# Reading the interface between a minibinder and a Runella thioesterase

The target, a thioesterase from Runella: MEIVKDLIKDYPSYVEIPVQWGDMDAMQHVNNTVYLRYMESSRIRFFSDILRIGFAPDGVGAILAEIRCKYKFPLTYPDTVIVTSRIIPESWDEFSVQIQHLVVSKTYERVAAEGVARIVFYDYLNKQKAAIPDAIKTRLLMP

The starting minibinder, 66 residues long: RSAAAAISIKGYRDADGDKVLYIQFAIDGEFEPPPEDEFDEGAWSRAELERIRREELPYAERLFNR

The site combines a target strand, running from Ile63 to Tyr71, with a neighbouring helix bearing Thr33, Arg37 and Glu40. The binder's second strand pairs with the target strand through backbone hydrogen bonds from binder Lys19, Leu21, Ile23 and Phe25. Binder Asp14, Asp16 and Asp18 gather around target Lys70, while the binder's helix rests against the target helix.

All structures and effects on binding described here come from computation rather than measurement. Each variant alters the current lead, meaning the best binder design so far, and headings refer to binder residues.

## 1. Asp14 and Ile52

What happens with glutamate in place of Asp14 and glutamine in place of Ile52?

Result: The pair is predicted to impair binding severely. In the current lead, Asp14 forms a salt bridge with target Lys70, and Ile52 rests against target Thr33. The variant cannot be placed reliably, and the effects of the longer acid and the polar amide cannot be separated.

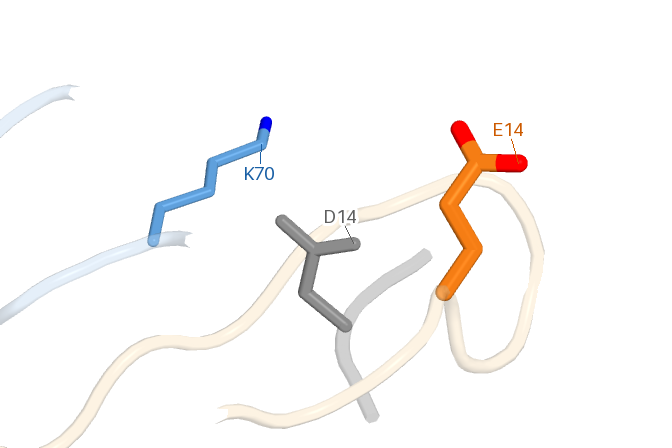
Glutamate in place of Asp14, overlaid on the earlier pose, with the old side chain gray, the new one orange and target Lys70 blue. Here and below, any dashes link polar atoms that lie close in one sampled model; the discussion ignores those that don't recur across predictions.

## 2. Ile23 and Ala60

How does the binder fare with proline in place of Ile23 and tryptophan in place of Ala60?

Result: This variant is expected to be a much weaker binder. Ile23 normally makes a backbone hydrogen bond with target Ile67, while Ala60 only grazes target Glu40. No dependable pose emerges. Proline lacks a backbone amide hydrogen and could disrupt strand pairing, though the bulky tryptophan may contribute.

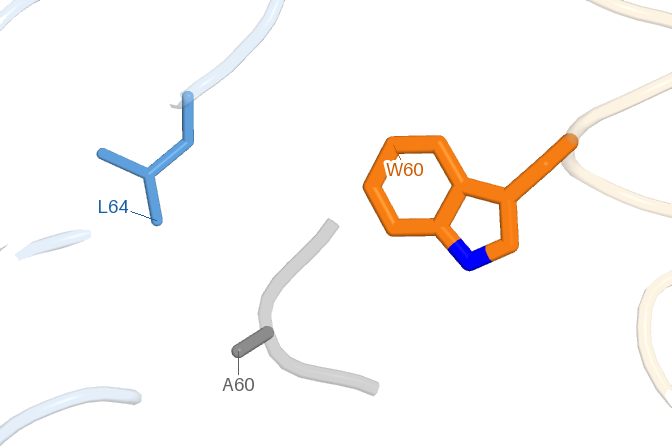
Tryptophan in place of Ala60, overlaid on the earlier pose near target Leu64.

## 3. Ile23 and Trp44

What follows from arginine in place of Ile23 and asparagine in place of Trp44?

Result: Together they are predicted to be strongly deleterious. Ile23 pairs with target Ile67 in the current lead, and Trp44 lies against target Asn32 and Tyr71. Both changes trade hydrophobic surface for polar groups, but the resulting pose is too uncertain to show what fails.

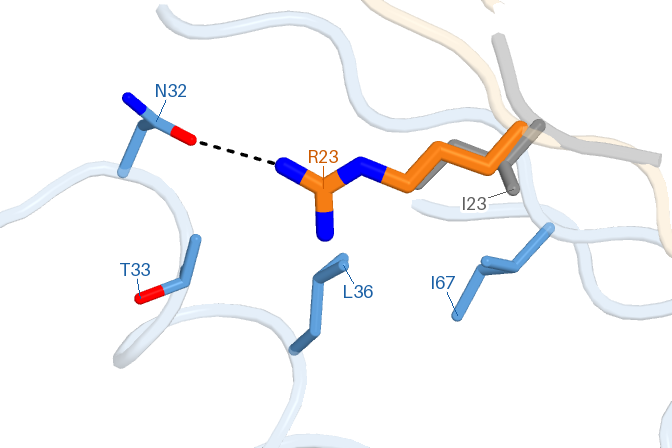
Arginine in place of Ile23, with target Asn32, Thr33, Leu36 and Ile67.

## 4. Ile52 and Leu63

What is the effect of proline in place of Ile52 and alanine in place of Leu63?

Result: Predicted binding is greatly impaired. The original helix residues meet target Thr33 and, faintly, Glu40, respectively, whereas the variant has no trustworthy placement. Proline may distort the helix, although its effect is not isolated here.

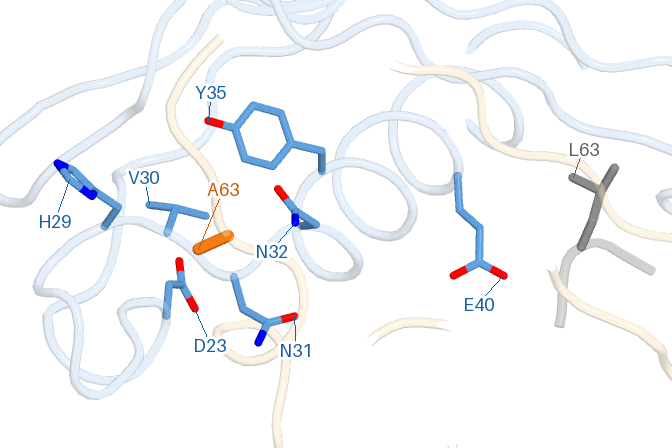
Alanine in place of Leu63, overlaid on the earlier pose, with target residues including Asn32, Tyr35 and Glu40.

## 5. Leu21

How does phenylalanine in place of Leu21 affect the design?

Result: This change alone is predicted to impair binding sharply. Leu21 shares a backbone hydrogen bond with target Cys69, and with phenylalanine the binder's position becomes uncertain. Both side chains are hydrophobic, so the ring's size or shape is a plausible cause.

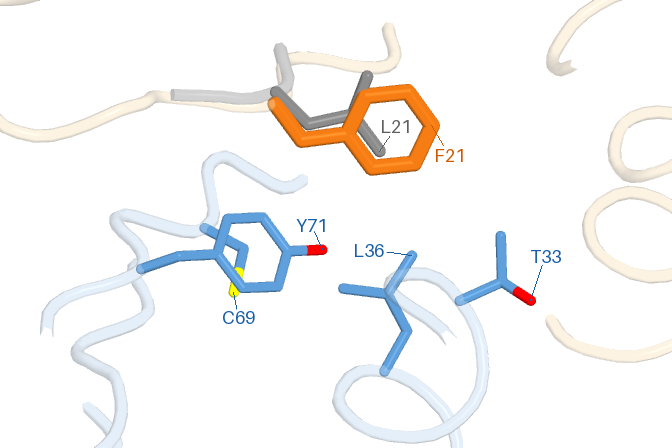
Phenylalanine in place of Leu21, with target Thr33, Leu36, Cys69 and Tyr71.

## 6. Ile23

What does threonine in place of Ile23 do?

Result: The variant is expected to be a weaker binder. The backbone hydrogen bond to target Ile67 survives, which points to the side chain. Threonine branches like isoleucine but is smaller and polar, suggesting that hydrophobic bulk matters here.

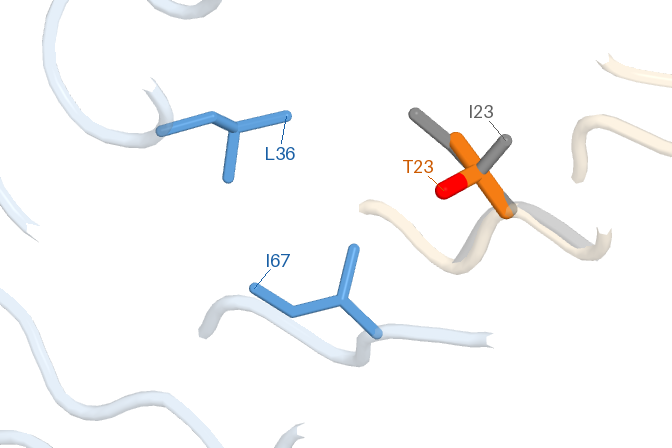
Threonine in place of Ile23, beside target Leu36 and Ile67.

## 7. Ile23 and Leu63

What comes of histidine in place of Ile23 and serine in place of Leu63?

Result: The combination is predicted to be highly deleterious. Without a credible pose, neither the backbone bond from position 23 to target Ile67 nor the glancing contact from position 63 to target Glu40 can be followed. A hydrophobic preference at position 23 would fit, but serine could also matter.

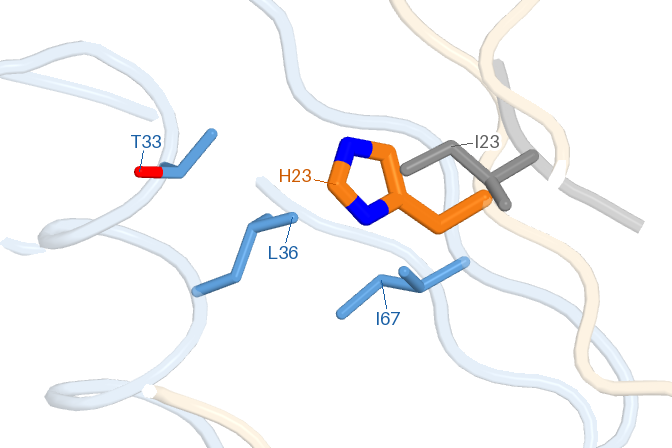
Histidine in place of Ile23, with target Thr33, Leu36 and Ile67.

## 8. Asp16 and Ile23

How do tryptophan in place of Asp16 and lysine in place of Ile23 perform?

Result: A far weaker binder is expected. Tryptophan removes an acid that pairs with target Lys70, and lysine brings a charge to the strand position opposite target Ile67. Either could be costly, and the modelled complex is too uncertain to distinguish them.

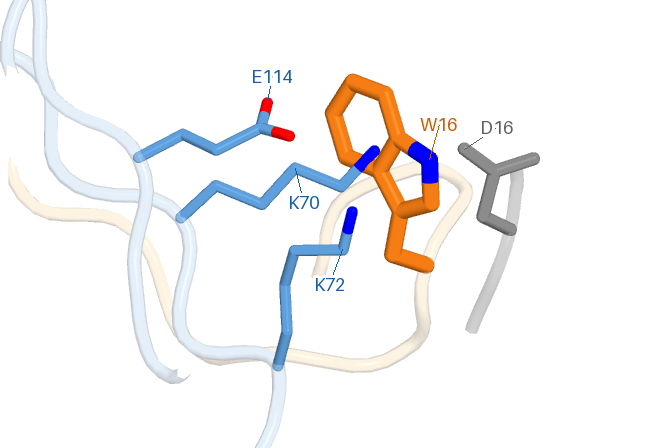
Tryptophan in place of Asp16, overlaid on the earlier pose near target Lys70, Lys72 and Glu114.

## 9. Tyr59

What happens with lysine in place of Tyr59?

Result: The change is predicted to be roughly neutral and is not kept. Tyrosine's packing against target Arg37 gives way to positive charges lying close together. Elsewhere, binder Ile27 gains contact with target Lys129, and binder Asp14 stops packing against target Lys70. The contacts do not clearly explain why the like charges are tolerated.

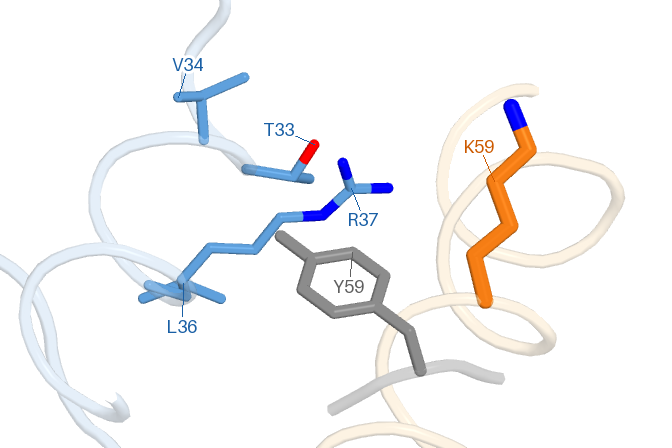
Lysine in place of Tyr59, with target Thr33, Val34, Leu36 and Arg37.

## 10. Leu21

How does the design respond to tryptophan in place of Leu21?

Result: Tryptophan is predicted to be strongly deleterious. The current lead pairs with target Cys69 here, but the variant finds no convincing placement. Taken with phenylalanine, this suggests too little room for an aromatic ring.

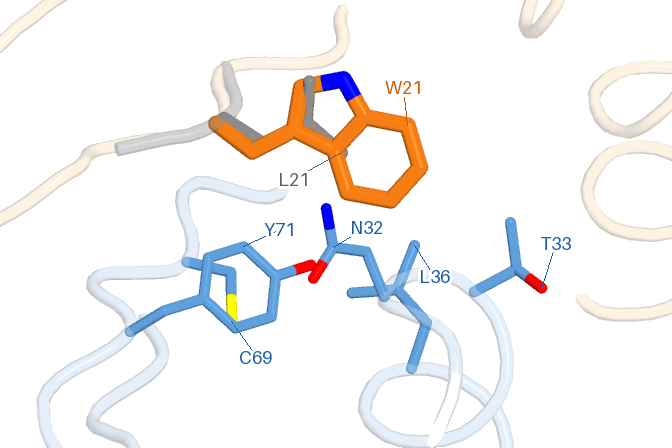
Tryptophan in place of Leu21, with target residues including Leu36, Cys69 and Tyr71.

## 11. Val20

What is the effect of tyrosine in place of Val20?

Result: It is predicted to impair binding, so the starting design remains the current lead. Tyrosine keeps valine's contacts with target Arg68 and Lys70 and adds Cys69. However, binder Asp16 and Asp18 lose their salt bridges to target Lys70, which probably outweighs the added packing.

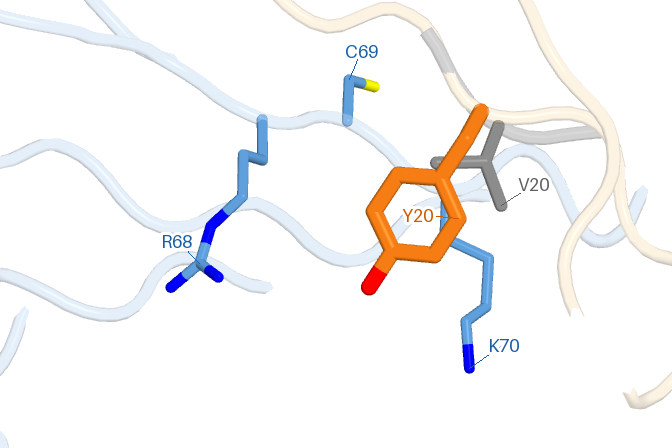
Tyrosine in place of Val20, beside target Arg68, Cys69 and Lys70.

## 12. Leu63

What does glutamine in place of Leu63 do?

Result: This change is predicted to improve binding greatly, and the variant becomes the current lead. Leucine only brushes target Glu40. Glutamine nestles against target Ile63 and Leu64, hydrogen bonds to the Leu64 backbone, and uses its own backbone to bond with target Tyr124.

Along the helix, binder Glu55 gains packing and a hydrogen bond with target Thr33, and binder Glu56 gains a salt bridge with target Arg37. By satisfying a target backbone group as leucine cannot, the amide may help seat the whole helix.

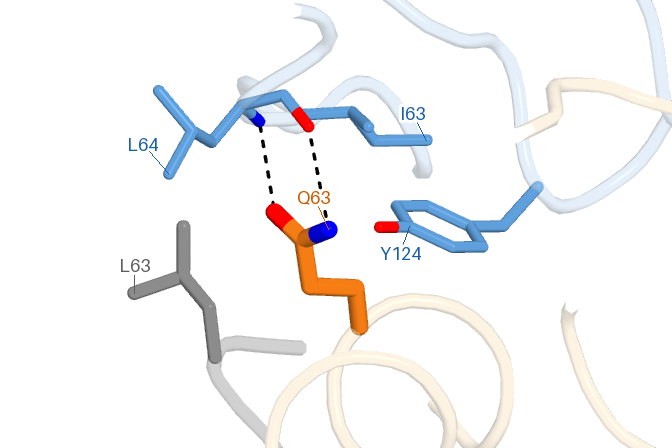
Glutamine in place of Leu63, with the old binder overlaid on the new pose near target Ile63, Leu64 and Tyr124.

## 13. Phe25 and Gln63

What follows from alanine in place of Phe25 and glutamate in place of Gln63?

Result: The pair is predicted to impair binding heavily. Alanine keeps the backbone bond to target Ala65 but loses the ring's packing against Leu64 and Ala65. Glutamate gives up glutamine's contacts and forms a salt bridge with target Arg43, close to the like charge of target Glu40. Binder Asp28 also loses its hydrogen bond to target Tyr122, and binder Glu32 its salt bridge to target Lys129. Either change could drive the decline.

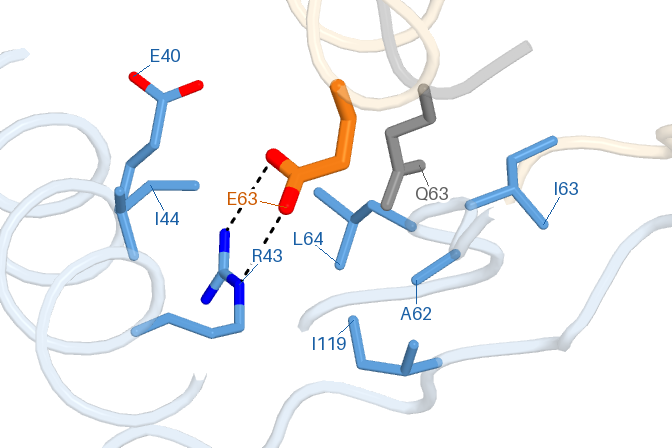
Glutamate in place of Gln63, with the old binder overlaid on the new pose near target Glu40, Arg43, Ile63 and Leu64.

## 14. Phe25 and Glu56

How does the binder fare with asparagine in place of Phe25 and proline in place of Glu56?

Result: It is expected to be a much weaker binder. Asparagine stays with target Ala65 but loses Leu64, while proline abandons the contacts with target Thr33 and Arg37. The pose shifts: binder Phe64 reaches target Phe55, but the links from binder Asp28 to target Tyr122 and binder Glu32 to target Lys129 break. Lost aromatic packing and a disturbed helix are both plausible causes.

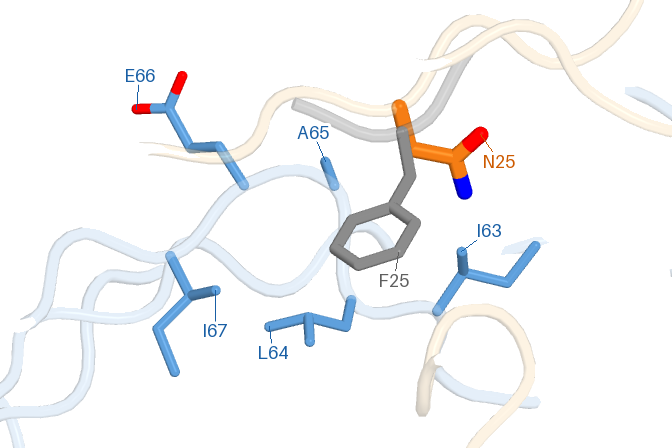
Asparagine in place of Phe25, alongside target Ile63 through Ile67.

## 15. Phe25 and Asp28

What comes of tyrosine in place of Phe25 and asparagine in place of Asp28?

Result: The pair is predicted to be beneficial, and both changes join Gln63 in the current lead. Tyrosine preserves phenylalanine's contacts and also reaches target Ile67. Asparagine retains the hydrogen bond to target Tyr122, though not the packing, and adds one to the backbone of target Lys127, perhaps because its amide can donate hydrogen bonds. Binder Glu56 no longer rests against target Thr33. Neither change can take sole credit.

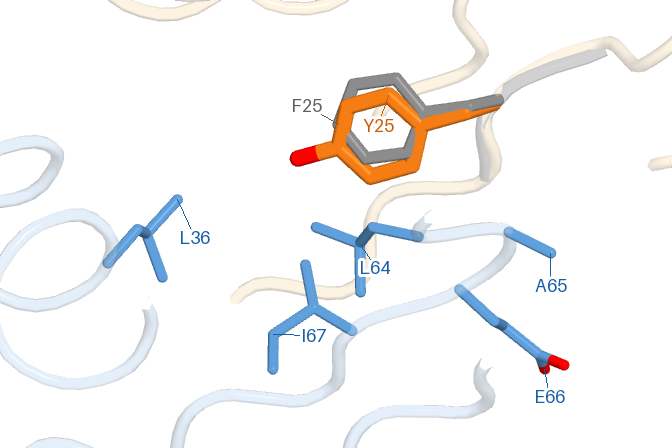
Tyrosine in place of Phe25, with target Leu36 and Leu64 through Ile67.

## 16. Tyr59

How does arginine in place of Tyr59 compare?

Result: Predicted binding is essentially unchanged, and tyrosine stays. In the current lead it lies against target Arg37, Glu40 and Leu64 and hydrogen bonds to Glu40. Arginine still touches Arg37 and forms a salt bridge with Glu40. That attraction may offset repulsion from Arg37 and lost packing, including that of binder Leu21 against target Tyr71.

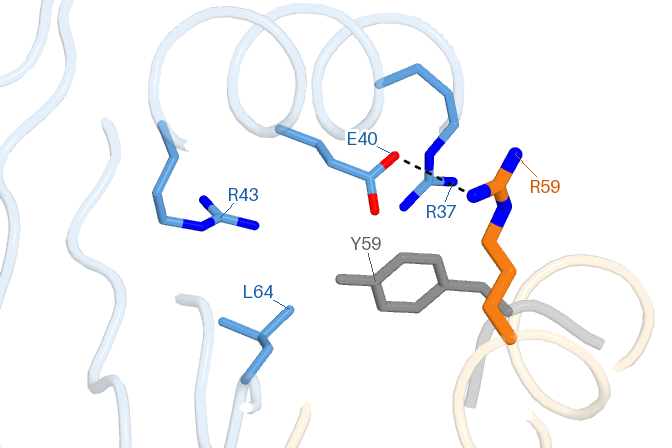
Arginine in place of Tyr59, with target Arg37, Glu40, Arg43 and Leu64.

## 17. Glu32 and Glu38

What happens with aspartate in place of Glu32 and leucine in place of Glu38?

Result: The combination is predicted to be neutral and is set aside. The shorter acid at position 32 preserves the backbone hydrogen bond to target Arg118 and the salt bridge with target Lys129. Position 38 makes no lasting target contact with either side chain.

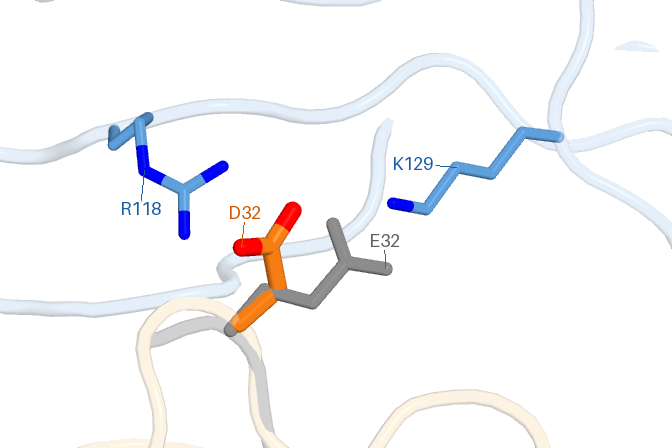
Aspartate in place of Glu32, beside target Arg118 and Lys129.

## 18. Ile9 and Glu32

What about valine in place of Ile9 together with aspartate in place of Glu32?

Result: This variant is expected to bind about as well as the current lead, which is retained. Neither residue at position 9 consistently meets the target, and aspartate again keeps the links to target Arg118 and Lys129. Either acid seems adequate there.

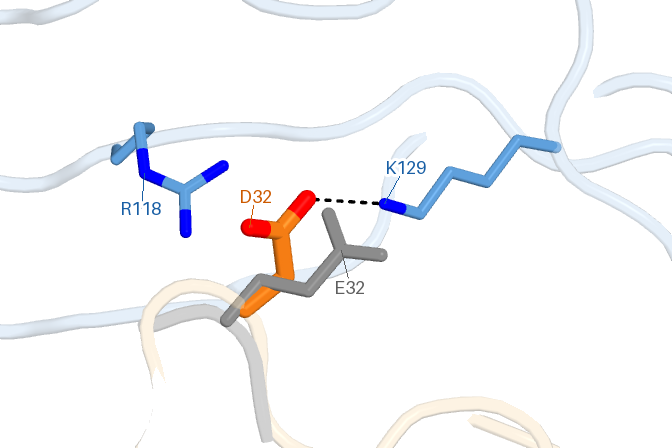
Aspartate in place of Glu32 in this variant, with target Arg118 and Lys129.

## 19. Trp44

What does phenylalanine in place of Trp44 do?

Result: The change is predicted to be about neutral and is not carried forward. The smaller ring loses contact with target Asn32 but stays against target Tyr71, suggesting that the Asn32 contact is dispensable.

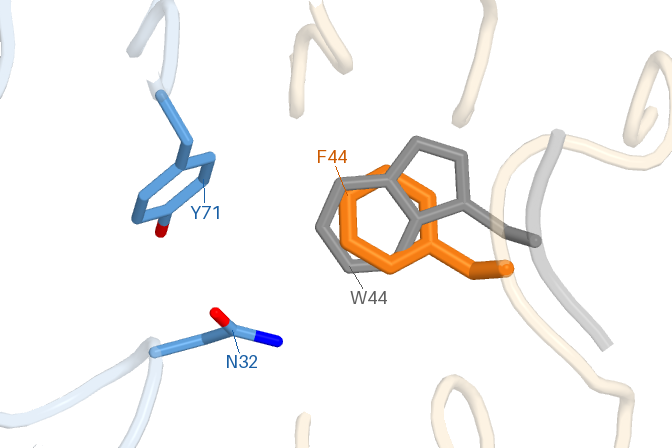
Phenylalanine in place of Trp44, with target Asn32 and Tyr71.

## What this target wants from a binder

The best design overall comes from variant 15: RSAAAAISIKGYRDADGDKVLYIQYAINGEFEPPPEDEFDEGAWSRAELERIRREELPYAERQFNR

It carries Tyr25, Asn28 and Gln63 and is expected to be a much stronger binder than the starting design.

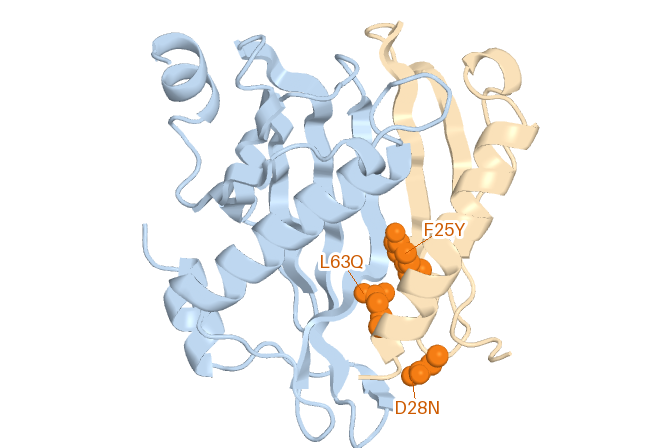
The whole final complex, with the target pale blue, the binder pale orange and side chains that differ from the start as orange spheres.

The predictions favor a binder strand paired with target Ala65, Ile67, Cys69 and Tyr71. Along it, they prefer compact valine at position 20, leucine at 21, isoleucine at 23 and an aromatic ring at 25, although position 25 is only changed alongside others. At one end, binder Asp14, Asp16 and Asp18 complement target Lys70. At the other, hydrophobic Ile27 and polar Asn28 of the binder meet target Tyr122.

On the binder helix, the clearest predicted gain comes from glutamine at 63, a neutral amide that reaches the backbone of target Leu64. Binder Glu55 and Glu56 accompany it, engaging target Thr33 and Arg37. Other binder positions allow more choice: tyrosine, lysine or arginine at 59, either acid at 32, and tryptophan or phenylalanine at 44.

The predictions argue against aromatic bulk at binder positions 20 and 21 and polar side chains at 23. With less certainty, since the evidence comes from paired changes, they also discourage proline in the strand or helix, small side chains at 25 and a negative charge at 63.